Engineer: The target is a PepSY domain-containing protein from Cyanophyceae, and our antibody Fv is modelled against a site made of strands and neighbouring loops.

Target sequence: MSNPSSPTSATSAPEVGTPVDRLSDFVGARAGQAENAIQERGYRFVKADNSSGDAVYSYWQEIDTQYCVVIRTAEGRYDSIIYNGAAGNCQP

Starting Fv: VH: EVKLVESGGDLVKPGGSLKLSCAASGFTVSDYSMSWVRQTPDKRLEWVATIYRSGGSTYYPDSVKGRFTISRDNAKNTLYLQIDSLKSEDTAIYFCARKNLNKGMDYWGQGTSVTVSS VL: DIVMTQSPATLSVTPGDRVSLSCRASQTIIAFLHWYQQKSHESPRLLIKFASTLMSGIPSRFSGSGSGSDFTLSINSVEPEDVGVYYCQNDFRFPYTFGGGTKLEIK

Predicted starting complex, target first:
């Protein structure tokens, strides 16, 4: 059950909390209407977390880099889109 | 230029009420989430209310829930905080603040002083 | 409620010193943490959003780091104009609590 070697992409991930420039135009967009567009930009949905009570936190993998991205949704709109480190941070 | 100006702070007795105002210019208040944050005499900051931009959902910590009401008047571009059943621990400088998408509270007013004393 | 604990309460420094201010959250907040500076007789000013991103116009001597529950604000060469109180804030979940602040003063 060997794993294929992943290509080396970047030597270091953006610091956790760094805004995701490639998705900056989705800040303010209605959740659910933009999901297909985000996927077409090379992001794969991993999971959502509703435990905060006033916001939903969704985790997306940036496919070409393997970096984890967190999108906070409040009032049905994406209000923050930031990096959350390496791929393992998307999968608890 | 984004500017926020609070007013309406006063000296009041316990059990009293005040209505604080925050006049906004340089942006439309209904396009942003708006918050009130108070600073007590010991210099601690406490978030006390938020009104979300769409729908107008409001949120409060337990320390003020049921006594404080955040609202806005879009025609006047003004945010309000109604503070009822005042207690001595409500003595503070009250700031209004704008919360921008993908940021924290990026603009703050100068504050208005509320003193609750018998 | 998420408790934000800042240390030390006060830093007395000489201009040119490198300083670090600590902020600890009682549970993970990922990087939904902001740093504010408040100078004497002024309102708070947003310095750093999401733990590490400097706001426009903030001098490059300021930096932020950390994620999860442990965060640091650093000033690599303190200037006299940096005197004030520094607050961290949980922006992860209601209620959006602030730390107690760290007062930076010049000897």

Analyst: All structures and affinity changes here are computed, not measured, and reflect how a model judges each variant's interface. Numbering is sequential along each chain. Binder residues are marked VH or VL, and unmarked residues are the target's.

Engineer: What happens with VH Y52->A, VH Y59->R and VL F92->L?

Analyst: They are expected to reduce affinity. VH R59 forms a salt bridge with target D54, but VH A52 cannot keep tyrosine's hydrogen bond to it. VL L92 still lies against Y57. The new charge pair may not make up for removing three aromatic rings.

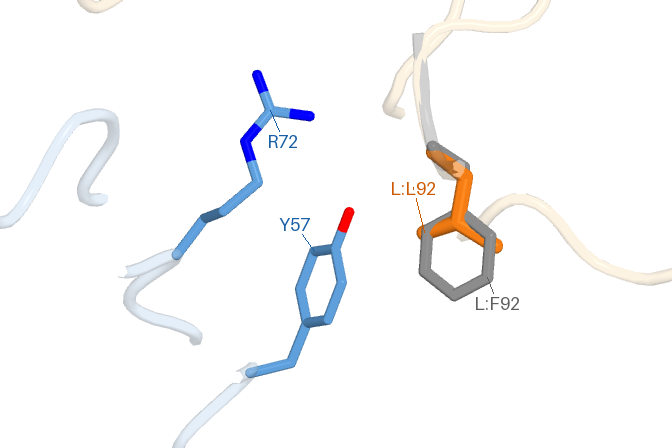
VL F92->L beside target Y57 and R72, with the old side chain gray, the new one orange and target residues blue. In every panel, a dashed line is a polar contact in that particular model; the text goes by what most predictions agree on, which may be fewer bonds.

Engineer: And VH N102->D with VL S52->A?

Analyst: Predicted affinity falls. VH D102 keeps the backbone pairing with D79 but loses contact with V27 and a hydrogen bond to the I81 backbone. Aspartate lacks asparagine's donor group and may be unwelcome beside acidic D79. VL A52 still touches E15.

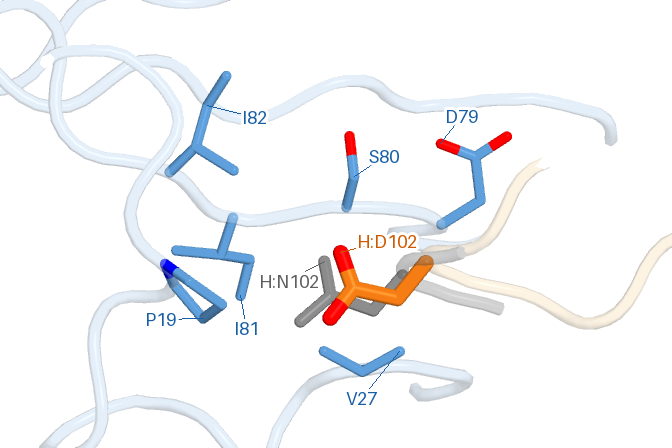
VH N102->D with target V27, D79 and I81.

Engineer: What about VH S54->P, VL F50->Q and VL F92->L?

Analyst: A large reduction in affinity is expected. VL F50 normally covers G17, S80 and I82, a patch that polar glutamine may suit poorly. With no reliable placement for this variant, the cause stays uncertain.

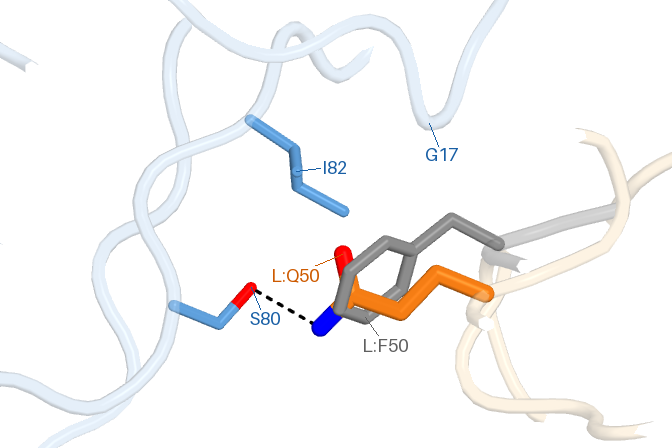
VL F50->Q near target G17, S80 and I82.

Engineer: How does VL F50->Y fare with VL S52->M?

Analyst: The pair is expected to reduce affinity. VL Y50 only grazes D79 and S80, while VL M52 meets G17 and T18 instead of E15. Polar contacts appear elsewhere, but CDR-H3 loses V27 and its backbone pairing with D79, suggesting an unfavorable shift in fit.

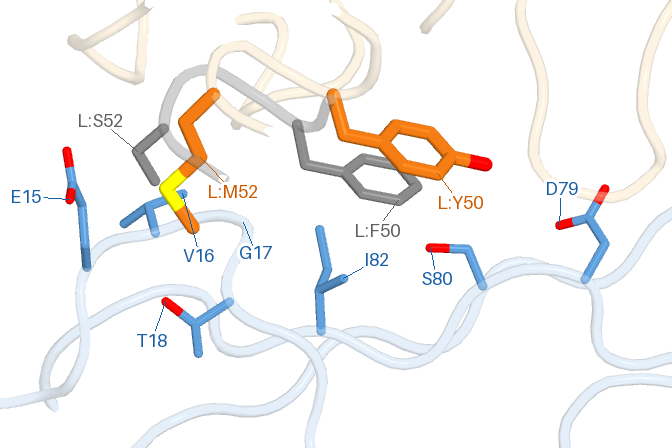
VL S52->M and VL F50->Y around target E15, G17, T18, S80 and I82.

Engineer: What do VL I30->L, VL F92->Y and VL Y96->H do?

Analyst: They are expected to enhance affinity, and this variant becomes the current lead. VL Y92 keeps the packing and backbone hydrogen bond with Y57, and VL L30 stays peripheral. VL H96 gives up a hydrogen bond to D54, while VL S52 gains one to the V16 backbone. These contacts don't clearly explain the gain.

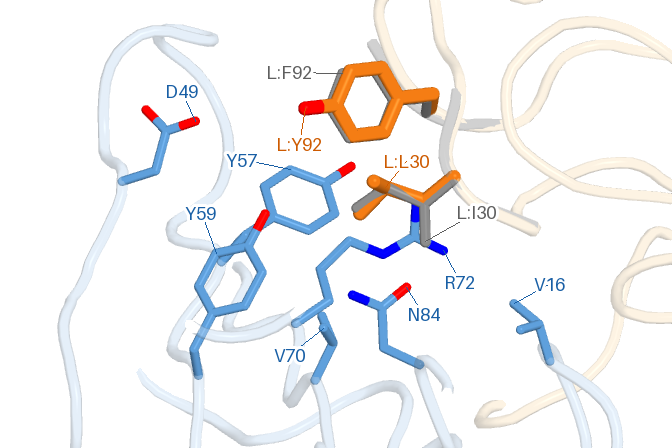
VL F92->Y and VL I30->L with target Y57, Y59, V70 and N84.

Engineer: From that lead, what about VH N102->T, VL Y92->L and VL F94->N?

Analyst: Predicted affinity drops sharply, and the complex cannot be modelled confidently. The replaced residues touch V27, D79, I81, Y57 and D54, so several parts of the interface may suffer together.

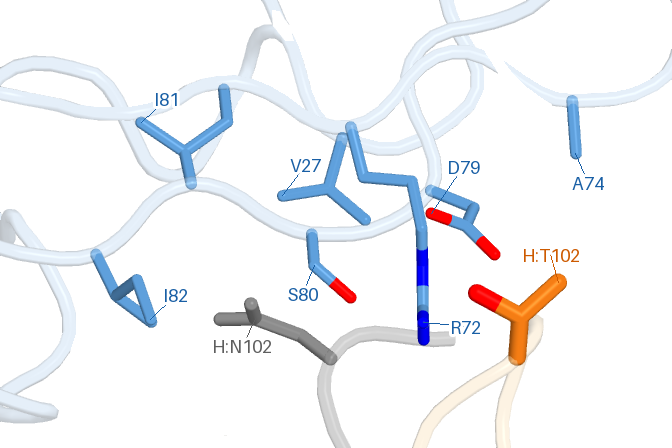
VH N102->T, laid onto the lead's pose, near target V27, D79 and I81.

Engineer: And VH N102->S with VL Y92->F?

Analyst: This is expected to reduce affinity greatly. VH S102 hydrogen-bonds to D79 but loses the backbone pairing and the contacts with V27 and I81. VL F92 retains its Y57 contacts, so CDR-H3 seems the likelier cause, though the missing hydroxyl could also matter.

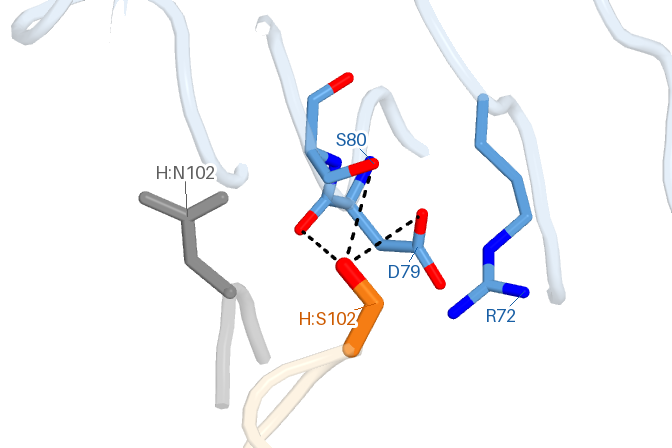
VH N102->S near target R72, D79 and S80, with the old binder laid onto the new pose.

Engineer: How about VH S54->L, VH G56->A and VL Y92->R?

Analyst: Much lower affinity is predicted. VL R92 adds a salt bridge to D49, VH L54 rests against E75 and R77, and VH A56 stays marginal. However, VL F50 loses S80 and VL T53 loses P19. The contacts alone don't account for so large a drop.

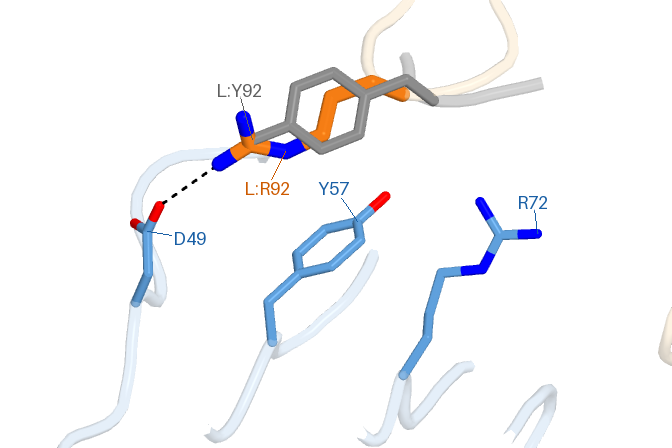
VL Y92->R beside target D49, Y57 and R72.

Engineer: What follows from VL D91->N and VL Y92->F?

Analyst: Expected affinity is greatly reduced. VL N91 still hydrogen-bonds to R72, but a neutral amide cannot keep aspartate's salt bridge. That charge probably matters, although the accompanying reversion prevents a clean attribution.

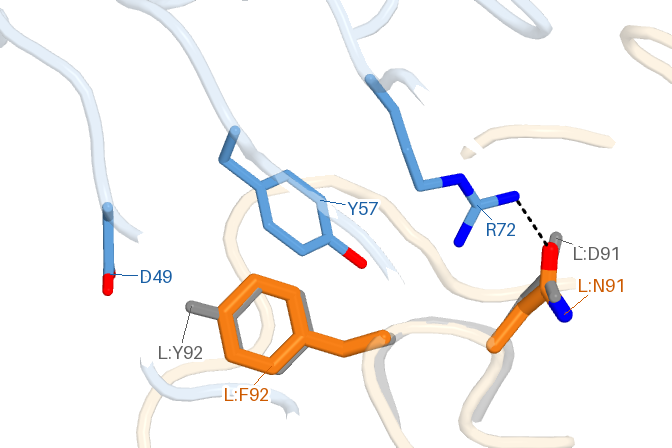
VL Y92->F and VL D91->N with target D49, Y57 and R72.

Engineer: And VH Y52->R with VL Y92->W?

Analyst: A steep loss of affinity is predicted, with no dependable pose. Arginine may fail to reproduce the way VH Y52 bonds to D54 and leans on E75, or tryptophan may be too bulky beside Y57.

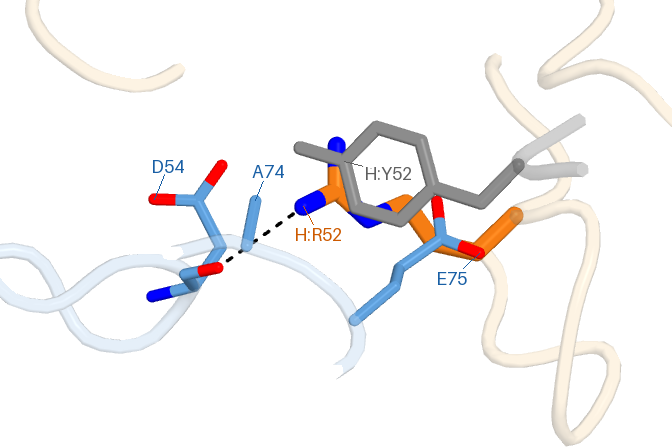
VH Y52->R near target D54, A74 and E75.

Engineer: What about VH S54->K and VL F32->H?

Analyst: They are expected to reduce affinity substantially, and the new contacts are uncertain. In the lead, VL F32 nestles among Y57, V70, R72 and I82. A smaller, more polar histidine plausibly fits there poorly, though the lysine may contribute.

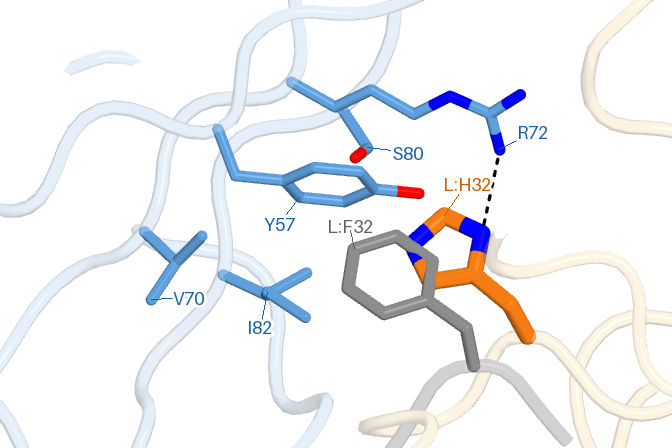
VL F32->H among target Y57, V70, R72 and I82.

Engineer: How do VH S54->N, VL S52->N and VL R93->Q fare?

Analyst: Predicted affinity falls a long way. The original residues hydrogen-bond to target E75, V16 and S51, respectively. Staying polar may not preserve those geometries, but the modelled arrangement is too uncertain to tell.

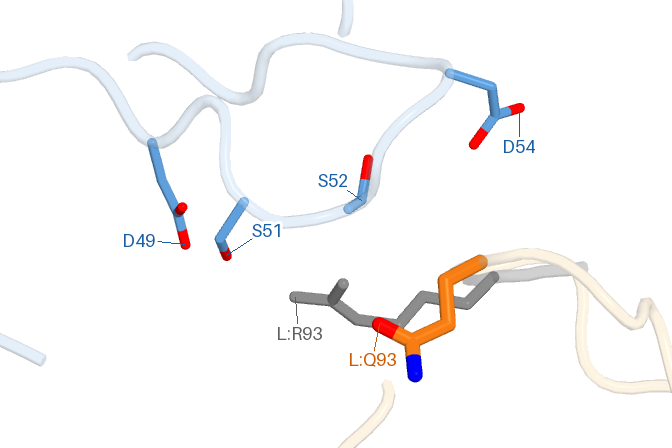
VL R93->Q near target D49, S51, S52 and D54.

Engineer: What happens with VH K103->R and VH G104->V?

Analyst: The pair is expected to enhance affinity and joins the current lead. VH K103 has no stable target contact, whereas VH R103 forms salt bridges with D54 and D79 and touches A74. Its broad guanidinium group seems suited to spanning both acids, despite nearby R72. VH N102 loses V27 but gains a backbone hydrogen bond to R72, and VH K99 no longer sits near that like charge. VH V104 makes no lasting contact, though it might shape the loop.

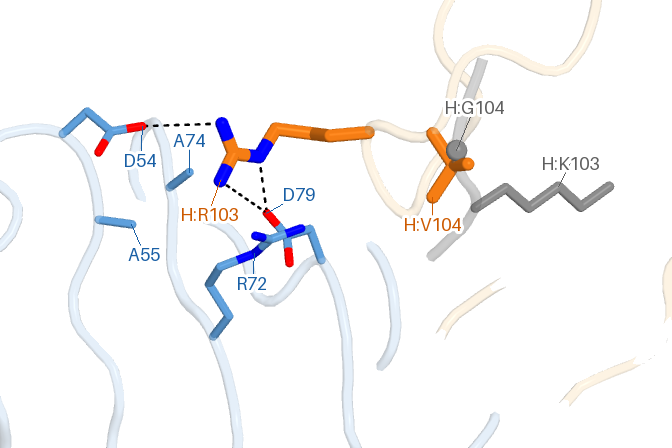
VH K103->R and VH G104->V near target D54, R72, A74 and D79, with the old binder laid onto the new pose.

Engineer: On that background, what about VH Y52->N, VH S54->L and VL F32->G?

Analyst: Affinity is expected to fall sharply, and no trustworthy pose emerges. Glycine removes the VL F32 ring from its largely hydrophobic patch, and VH N52 may be too short to reach D54. Either could be costly.

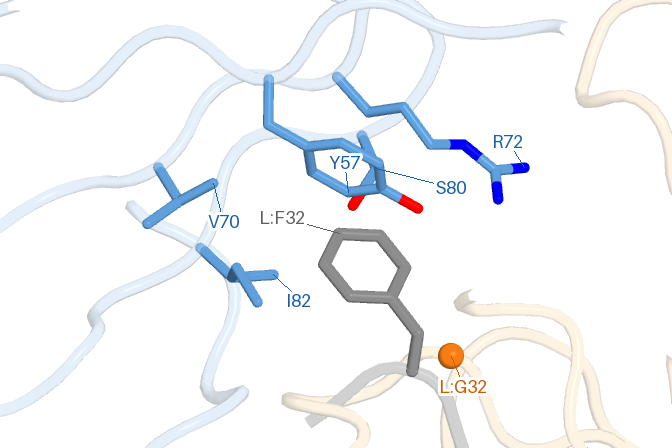
VL F32->G with target Y57, V70, R72 and I82.

Engineer: And VH N102->E with VL R93->H?

Analyst: Reduced affinity is predicted. VL H93 still touches target S52 but loses arginine's salt bridge to D49 and hydrogen bond to S51. VH E102 loses the bond to the D79 backbone and puts an acid against that acidic residue, probably a further penalty.

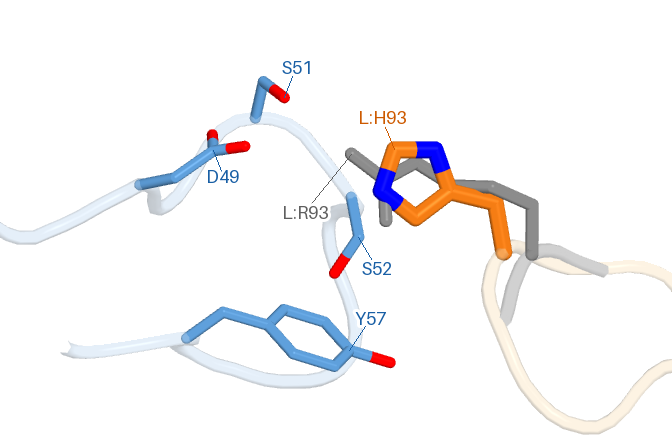
VL R93->H beside target D49, S51 and S52.

Engineer: What do VH R103->I, VL F50->M and VL S52->G do?

Analyst: They are expected to reduce affinity greatly. VH I103 touches D79 and S80 but cannot form salt bridges. VL M50 retains only I82, and VL G52 lets go of E15 and V16. Lost charge pairing and lost packing probably both contribute.

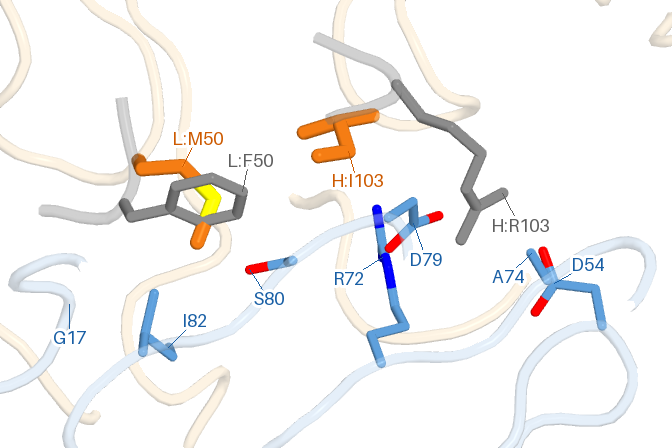
VH R103->I and VL F50->M with target G17, D54, D79, S80 and I82.

Engineer: How about VH S33->R with VL F94->Y?

Analyst: Predicted affinity is essentially unchanged, so the current lead stays. VH R33 gains a salt bridge to D79 as VH R103 loses its own, apparently an even trade. VL Y94 rests on D54, as phenylalanine does.

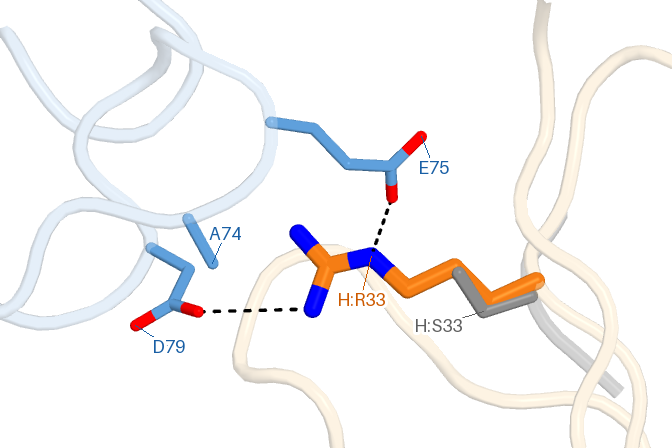
VH S33->R near target A74, E75 and D79.

Engineer: Which design comes out best overall?

Analyst: The one carrying VL I30->L, VL F92->Y, VL Y96->H, VH K103->R and VH G104->V. Its interface is confidently modelled, and its expected affinity is far above the starting design's.

Final Fv: VH: EVKLVESGGDLVKPGGSLKLSCAASGFTVSDYSMSWVRQTPDKRLEWVATIYRSGGSTYYPDSVKGRFTISRDNAKNTLYLQIDSLKSEDTAIYFCARKNLNRVMDYWGQGTSVTVSS VL: DIVMTQSPATLSVTPGDRVSLSCRASQTILAFLHWYQQKSHESPRLLIKFASTLMSGIPSRFSGSGSGSDFTLSINSVEPEDVGVYYCQNDYRFPHTFGGGTKLEIK

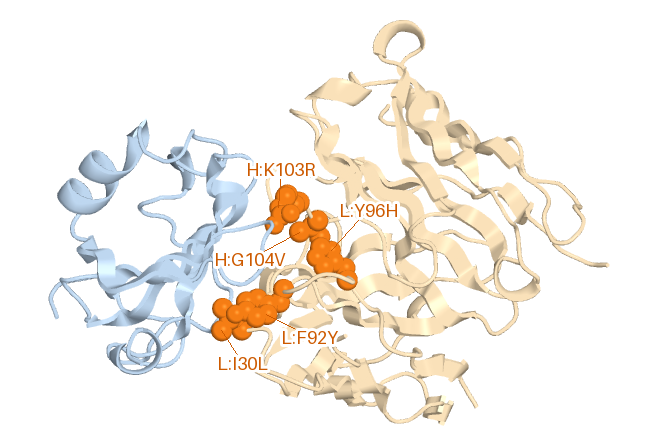
The whole final complex, with the target pale blue, the binder pale orange and side chains that differ from the start as orange spheres.

Engineer: So what does this target want from a binder?

Analyst: Every variant combines substitutions, so individual roles are inferred. The predictions favor phenylalanines at VL 32 and VL 50 over the strand surface around V70 and I82, with tyrosine at VL 92 against Y57. They also favor well-placed charges: VL D91 for R72, VL R93 for D49, and VH R103 between D54 and D79. VH Y52, VH N102 and the small serines at VH 54 and VL 52 supply hydrogen bonds.

They disfavor shrinking the aromatics at VL 32, VL 50 and VH 52, neutralizing the paired charges, or replacing VH N102 with an acid or a small hydroxyl side chain. Avoid adding a salt bridge at the expense of existing contacts, since those trades bring no predicted gain in affinity.